# Shaping an antibody against a death domain-containing protein

Our target was a death domain-containing protein from Muraenolepis orangiensis: MPNKFNVRRGQDLSEIQLLQVAETLGQEWEQAAIYLKLSITDLDNIKAERQASVSMQKLKMLVLWKKQRPPGEATAQHLLSSLEDLKDLSCEARQILEEMMKE

Our starting binder was this antibody Fv: VH: QVQLVQSGAEVKKPGESVKVSCKASGYTFTVGFLHWVRQAPGQGLEWMGWIIPQSGRTQYNEKFKGRVTITADKSTSTAYMELSSLRSEDTAVYYCARYFGDGSYWGQGTTVTVSS VL: DIQMTQSPSSLSASVGDRVTITCKASQNIDKLLAWYQQKPGKAPKLLISSASDLQSGVPSRFSGSGSGTDFTLTISSLQPEDFATYFCQQLLDAPWTFGQGTKVEIK

Here is the predicted structure of the unmutated complex.
Amino acid sequence: MPNKFNVRRGQDLSEIQLLQVAETLGQEWEQAAIYLKLSITDLDNIKAERQASVSMQKLKMLVLWKKQRPPGEATAQHLLSSLEDLKDLSCEARQILEEMMKE
Amino acid sequence: QVQLVQSGAEVKKPGESVKVSCKASGYTFTVGFLHWVRQAPGQGLEWMGWIIPQSGRTQYNEKFKGRVTITADKSTSTAYMELSSLRSEDTAVYYCARYFGDGSYWGQGTTVTVSS
Amino acid sequence: DIQMTQSPSSLSASVGDRVTITCKASQNIDKLLAWYQQKPGKAPKLLISSASDLQSGVPSRFSGSGSGTDFTLTISSLQPEDFATYFCQQLLDAPWTFGQGTKVEIK
């Protein structure tokens, strides 16, 4: 099974991809954490650790979501599906995830 | 395939402004981020800011805050970077770049020379 | 701001030599680091993403390693076409800063 070292696009999101998604999230990112099944304690810890950077808080939230999932179950499709009921999800976040799903 | 084509070289005097264009093709222009990076002669690379073309939302390097404006025209798939109140130390090659996934794709660069 | 410190600033080496370039971040950036090659008069070319992930079309003599604050780009057997300047860039938080660069000269 040929799997190139550097090609993970149809698989679990890399931390760089998670950062790109995180930068597209707006004020809804705390609600997103709830839809991603993170606890209030997790969210409080993330905020306490990264008080000076909301961008870092968003990234840490997505990284934690990825770490809680089995390998192969943290793809762009999985993330978008987990957020399907979040009505306030930014247009940019939806679009970047949809583009990451191509191929 | 992703292609970023920038406007031609510019010669400016201190105090003037410059506006560099970056026309994108080969991908959905409105998705993701487009960055501007500059390089003074013989020097390293310096990140200036990014734009999300879909919304027009930007983030700037604080070093350039107040002097740099990044915009995007979705209808022409073209991004712009305008730098005002030019100084001689703004002489540089200015690049646009798309960062998407694990890749980055760069324009050819635009030389801006600021001299009296 | 996250500072990226590269060393050395320049080096001279012969074809076939092993070349090692280091990059140190002022804080933990996990693996969110890219390496670029830039030849005179051209835009930077991405070689390595996520600290160690070699880009398609980049020769296997290039490799990257590291995590946290200390990162290394290695060219296992230097070739004439590897004459260039190499930059690291952190991709954790804005401003997305670059190292000052390492100029590699071929003797």

The site was mostly helical, with hydrophobic Ile16, Leu19, Met56, Ile96 and Met100 among acidic Glu15, Glu23, Glu92 and Glu99. Target residues carry no prefix, while H: and L: mark the binder's heavy and light chains, each numbered sequentially.

Every variant was built on the best design so far, which we'll call the template. All structures and effects on binding were computed, and none was tested experimentally.

## 1. H:Phe100 and L:Leu91

We began with H:p.Phe100Leu + L:p.Leu91Arg. The phenylalanine, in CDR-H3, rested against Ile96, Glu99 and Met100, while the CDR-L3 leucine grazed Ile16 and Leu19.

Predicted affinity was far lower, and no reliable pose emerged. Losing the aromatic ring or putting a charge beside hydrophobic residues could each have been responsible.

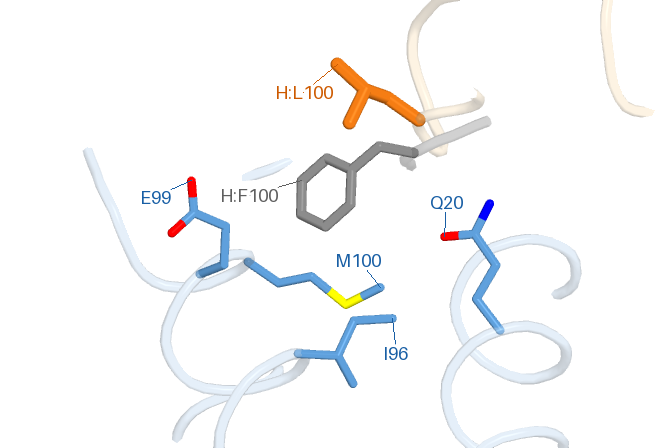
H:p.Phe100Leu is overlaid on the earlier pose near Ile96, Glu99 and Met100, with the old side chain gray, the new one orange and target residues blue. The close-ups each come from a single predicted structure, whose polar contacts are dashed; the text counts only contacts that most of the models share.

## 2. H:Tyr99 and L:Gln55

Next came H:p.Tyr99Asn + L:p.Gln55Phe. The CDR-H3 tyrosine only brushed Gln20, and the CDR-L2 glutamine had no consistent target contact.

This variant came out far behind in the prediction, with its placement uncertain. Such sparse contacts did not explain that, although the tyrosine may have supported its loop's shape.

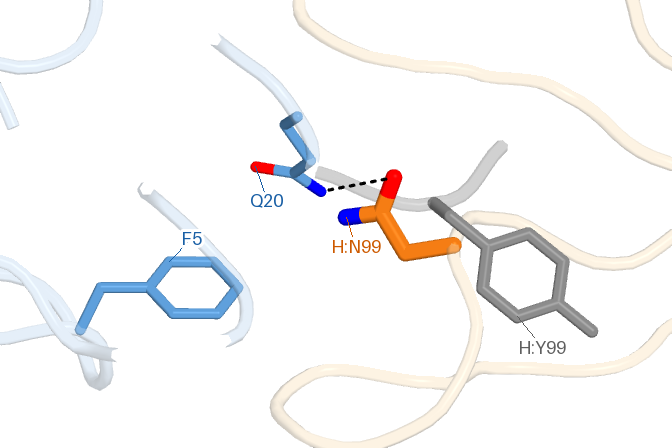
H:p.Tyr99Asn is shown with Phe5 and Gln20.

## 3. H:Phe100 and L:Trp96

In H:p.Phe100Trp + L:p.Trp96His, two rings changed: the one lying on Ile96, Glu99 and Met100, and one in CDR-L3 that just reached Leu19.

The result was a predicted gain, and this became the template. H:Trp100 kept the packing and extended it to Glu103, adding a hydrogen bond there. L:His96 hydrogen-bonded to Glu23, while H:Asp102 lost its bond to Ser14. Rings with well-placed donors plausibly suited these glutamates, though neither mutation could be credited alone.

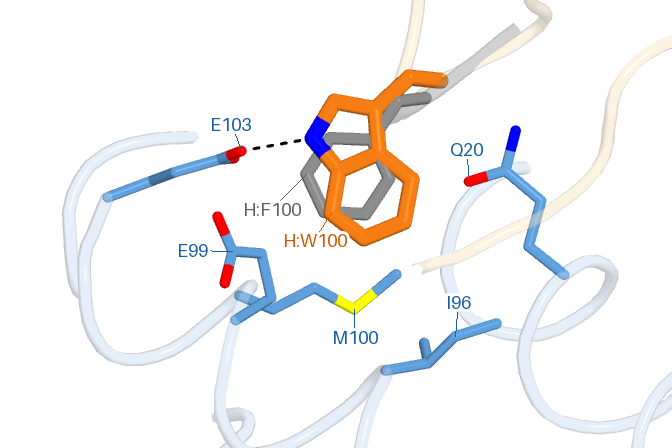
H:p.Phe100Trp appears among Ile96, Glu99, Met100 and Glu103.

## 4. L:Asp30

What about L:p.Asp30Pro? This CDR-L1 aspartate formed a salt bridge with Lys60 but also sat near the like charge of Glu15.

Predicted affinity was essentially unchanged, so the template stayed. Proline lightly touched Glu15 and Met56, and hydrogen bonds appeared from the L:Lys31 backbone to Glu15 and from L:Asp93 to Ser53. These bonds and the reduced repulsion may have offset the lost bridge.

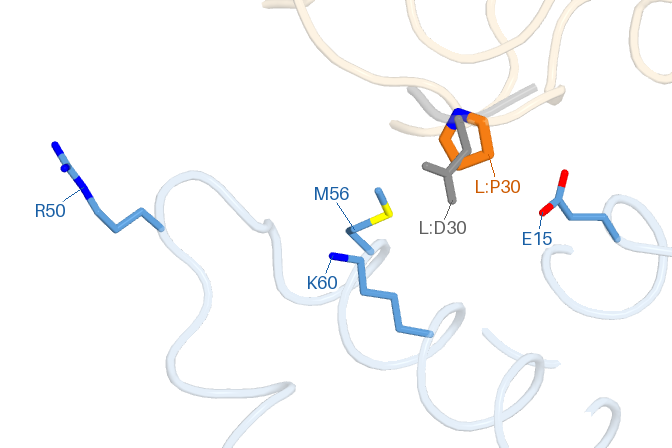
L:p.Asp30Pro is drawn with Glu15, Met56 and Lys60.

## 5. L:Leu32 and L:Leu92

The pair L:p.Leu32Gly + L:p.Leu92Ile replaced two leucines. The first, in CDR-L1, covered Glu15, Ile16, Leu19 and Leu59, and the second, in CDR-L3, leaned on Met56.

It scored far below the template and yielded no dependable pose. Glycine probably left a hydrophobic patch uncovered, though isoleucine's different branching may also have mattered.

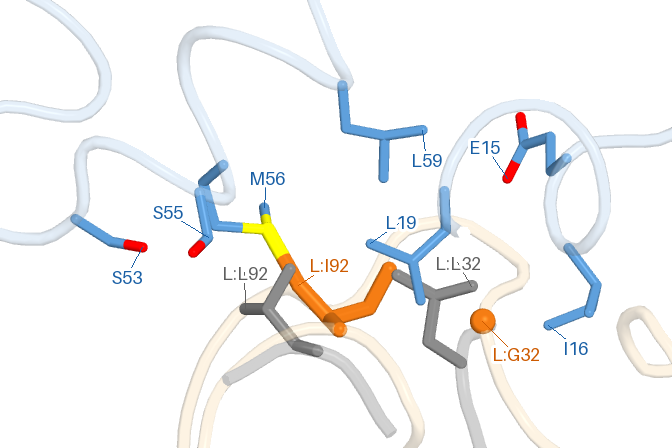
L:p.Leu32Gly + L:p.Leu92Ile is shown with Glu15, Ile16, Leu19, Met56 and Leu59.

## 6. H:Gly32 and L:Leu54

Then we had H:p.Gly32Tyr + L:p.Leu54Ile. The CDR-H1 glycine skimmed Ile96, and the CDR-L2 leucine made no lasting target contact.

A large predicted loss followed, and the complex could not be modeled with confidence. Perhaps there was no room for a ring where glycine had been.

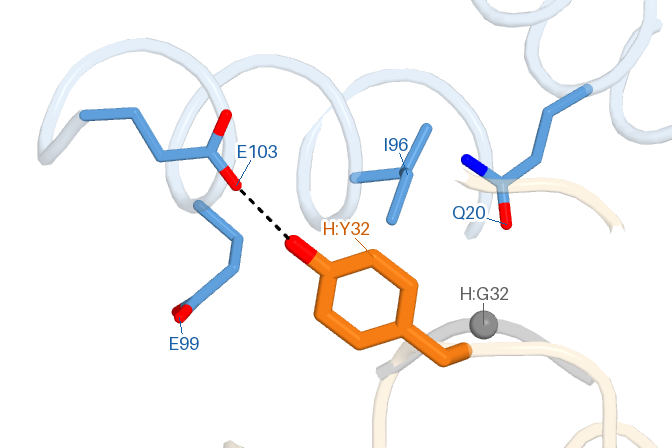
H:p.Gly32Tyr appears near Gln20, Ile96 and Glu99.

## 7. H:Tyr99 and L:Leu92

With H:p.Tyr99Glu + L:p.Leu92Asn, the tyrosine that brushed Gln20 became acidic, and the leucine on Met56 became polar.

By the score this was far inferior, and its pose was unresolved. Asparagine was probably a poor partner for methionine, and removing the tyrosine ring may again have unsettled CDR-H3.

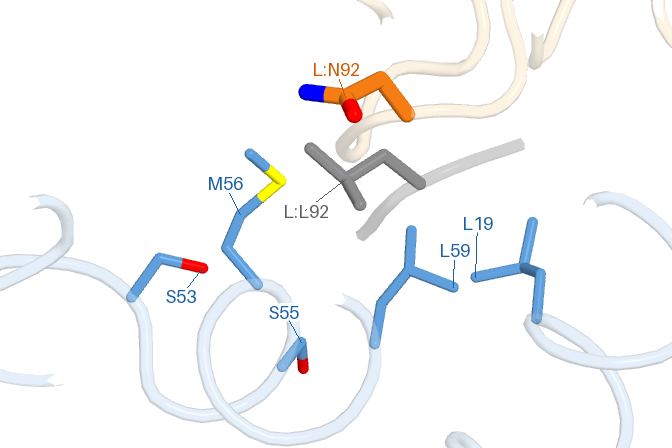
L:p.Leu92Asn is drawn with Ser55, Met56 and Leu59.

## 8. H:Val31 and H:Gly32

Two CDR-H1 neighbors changed in H:p.Val31Pro + H:p.Gly32Asp. Valine nestled against Gln95, Ile96 and Glu99, while glycine scarcely met Ile96.

Predicted affinity was much lower, with no trustworthy pose to inspect. Proline may have distorted the loop, and aspartate would have added bulk and negative charge near an acidic helix.

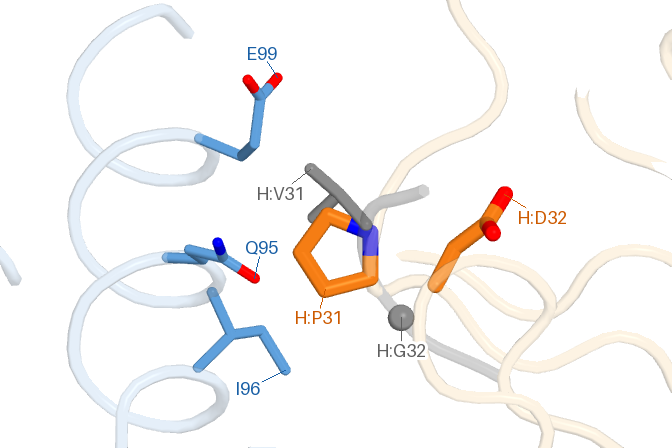
H:p.Val31Pro + H:p.Gly32Asp is shown beside Gln95, Ile96 and Glu99.

## 9. H:Gly32 and L:Asp30

The variant H:p.Gly32Tyr + L:p.Asp30Thr replaced the glycine by Ile96 and the aspartate that bridged to Lys60 near Glu15.

It fell far behind in the prediction and found no convincing placement. Since L:Asp30 had tolerated proline, suspicion fell on H:Gly32, although that position was never changed alone.

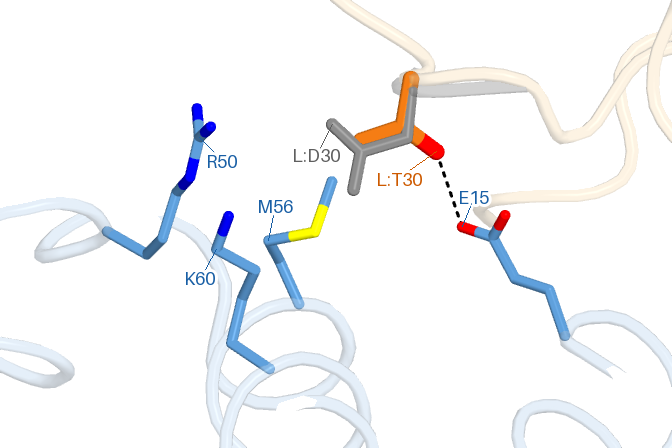
L:p.Asp30Thr appears with Glu15, Met56 and Lys60.

## 10. H:Arg57 and L:Leu91

Now consider H:p.Arg57Pro + L:p.Leu91Glu. The CDR-H2 arginine hydrogen-bonded to the backbone of Glu23 and Thr24 and formed a salt bridge with Glu92. The leucine grazed Ile16, Leu19 and Glu23.

The predicted loss was large, and the binding mode was unclear. Proline could supply none of arginine's side-chain bonds, and the new glutamate may have repelled Glu23.

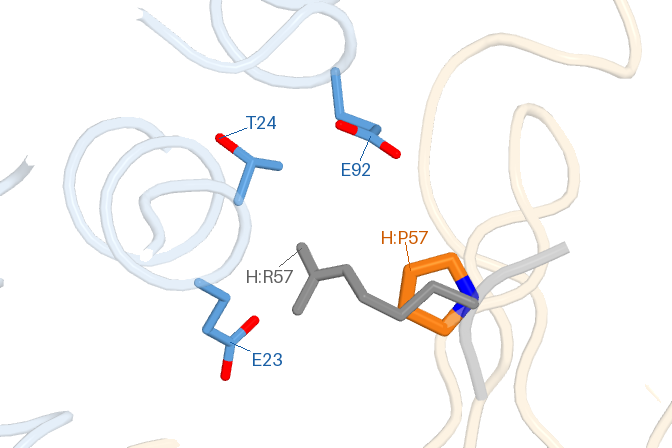
H:p.Arg57Pro is drawn with Glu23, Thr24 and Glu92.

## 11. H:Ile52

The mutation H:p.Ile52Leu moved a branch point in a CDR-H2 side chain that rested on Glu92.

Predicted affinity was far higher, giving us a new template. Leucine reached Thr24 as well as Glu92, and H:Ser55 traded its packing on Glu92 for a backbone hydrogen bond to it. Here one mutation earned the credit, and with size and charge unchanged, better shape matching was the likely reason.

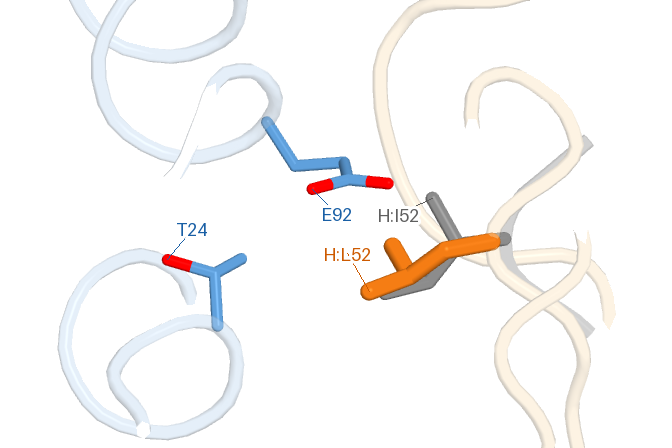
H:p.Ile52Leu is shown with Thr24 and Glu92.

## 12. H:Ser55 and H:Asp102

That brought us to H:p.Ser55Asp + H:p.Asp102Asn. The CDR-H2 serine had side-chain and backbone hydrogen bonds to Glu92, and the CDR-H3 aspartate faintly contacted Ser14 and Ile16.

The pair scored far below the template. H:Asn102 bonded to Ser14, but H:Asp55 pressed a negative charge against Glu92. H:Leu52 left Thr24, and hydrogen bonds from H:Gln54 to Gln95 and L:His96 to Glu23 disappeared. Repulsion plausibly disturbed the wider interface.

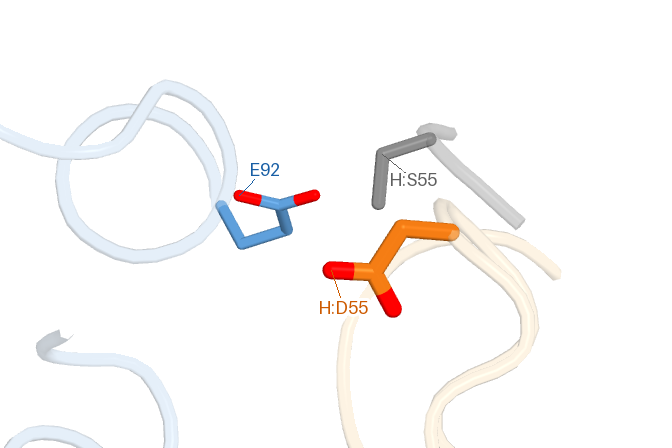
H:p.Ser55Asp appears beside Glu92.

## 13. H:Trp50 and H:Arg57

Staying in CDR-H2, H:p.Trp50Glu + H:p.Arg57Tyr replaced a tryptophan that just reached Glu23 and the arginine that held Glu92 and the Thr24 backbone.

This variant was inferior by the score. Neither new residue engaged the target consistently. H:Phe33 lost Thr24 and L:His96 lost its bond to Glu23, although H:Thr28 gained one to Glu99. Removing a positive charge while adding a negative one probably suited this acidic surface poorly.

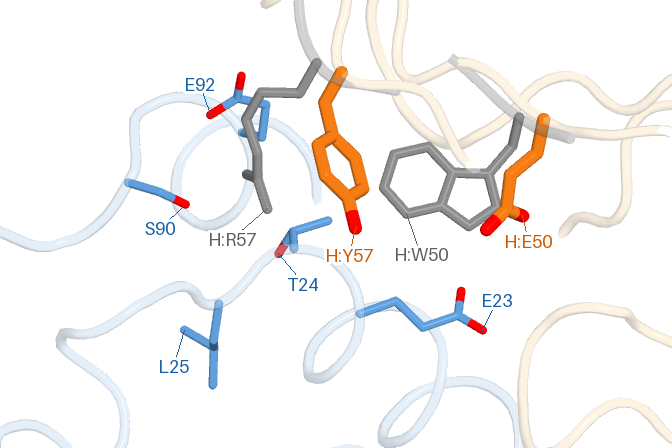
H:p.Trp50Glu + H:p.Arg57Tyr is drawn with Glu23, Thr24 and Glu92.

## 14. H:Ser55 and L:Lys31

In H:p.Ser55Lys + L:p.Lys31Ser, the outgoing residues were the serine bonded to Glu92 and a CDR-L1 lysine that brushed Glu15.

The variant came out ahead in the prediction and became the template. H:Lys55 gave up the Glu92 bonds and lay against Cys91, while L:Ser31 still only brushed Glu15. These contacts did not readily explain the gain. Positive charge near Glu92 may have helped, but no new salt bridge appeared, and neither mutation was tried alone.

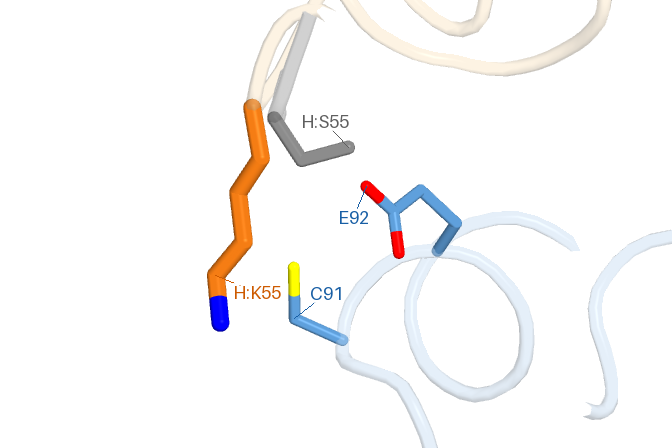
H:p.Ser55Lys is shown with Cys91 and Glu92.

## 15. H:Thr28 and H:Gly101

Both residues grew in H:p.Thr28Phe + H:p.Gly101Ala. The CDR-H1 threonine skimmed Glu99, and the CDR-H3 glycine hydrogen-bonded through its backbone to Gln20.

Predicted affinity was much lower. H:Phe28 settled on Glu99, but H:Ala101 lost the bond, only grazing Ile16, Gln17, Gln20 and Glu103. The H:Tyr99 backbone bonded to Gln20 instead, while H:Arg57 lost its Glu92 bridge and L:Asp93 its packing on Ser55. Either added bulk could have shifted the binder.

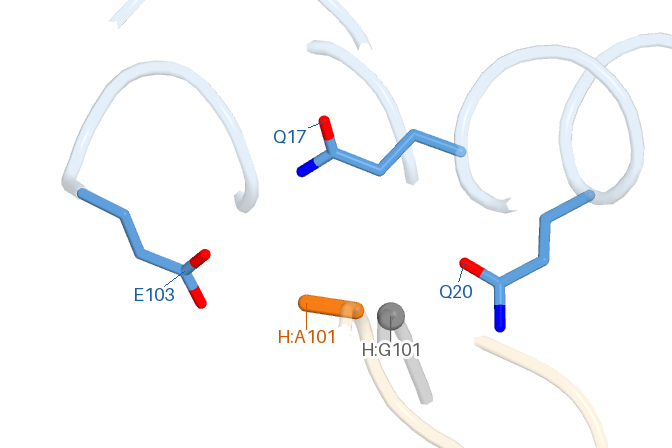
H:p.Gly101Ala appears among Gln17, Gln20 and Glu103.

## What this target wanted

The best design was variant 14, which scored far above the start and had a confidently modeled interface. It carried H:p.Ile52Leu + H:p.Ser55Lys + H:p.Phe100Trp + L:p.Lys31Ser + L:p.Trp96His.

Its sequence was: VH: QVQLVQSGAEVKKPGESVKVSCKASGYTFTVGFLHWVRQAPGQGLEWMGWILPQKGRTQYNEKFKGRVTITADKSTSTAYMELSSLRSEDTAVYYCARYWGDGSYWGQGTTVTVSS VL: DIQMTQSPSSLSASVGDRVTITCKASQNIDSLLAWYQQKPGKAPKLLISSASDLQSGVPSRFSGSGSGTDFTLTISSLQPEDFATYFCQQLLDAPHTFGQGTKVEIK

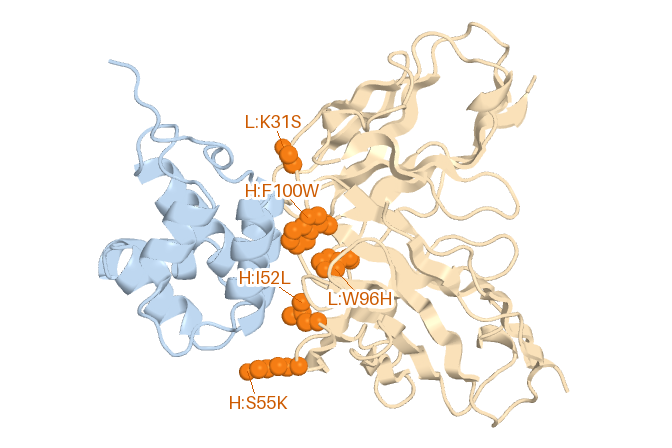
The final complex is shown with the target pale blue, the binder pale orange and side chains that differ from the start as orange spheres.

So what did the predictions favor? First came well-fitted hydrophobic side chains: H:Val31 and H:Trp100 around Ile96, H:Phe33 over Gln20, Glu23 and Thr24, L:Leu32 and L:Leu91 on Ile16, and L:Leu92 on Met56. The clearest evidence was for H:Leu52, spanning Thr24 and Glu92.

Second, they favored hydrogen-bond donors and positive charge facing the glutamates, with H:Trp100 at Glu103, L:His96 at Glu23 and H:Arg57 at Glu92, plus H:Lys55 nearby. They also favored keeping H:Gly32 and H:Gly101 small, and keeping H:Tyr99 despite its scant contact.

The cautions were less certain, because every predicted loss involved paired mutations. Still, the predictions argued against adding acids near Glu23 or Glu92, removing H:Arg57, enlarging those glycines, or exchanging the light chain's contacting leucines for tiny, polar or charged residues.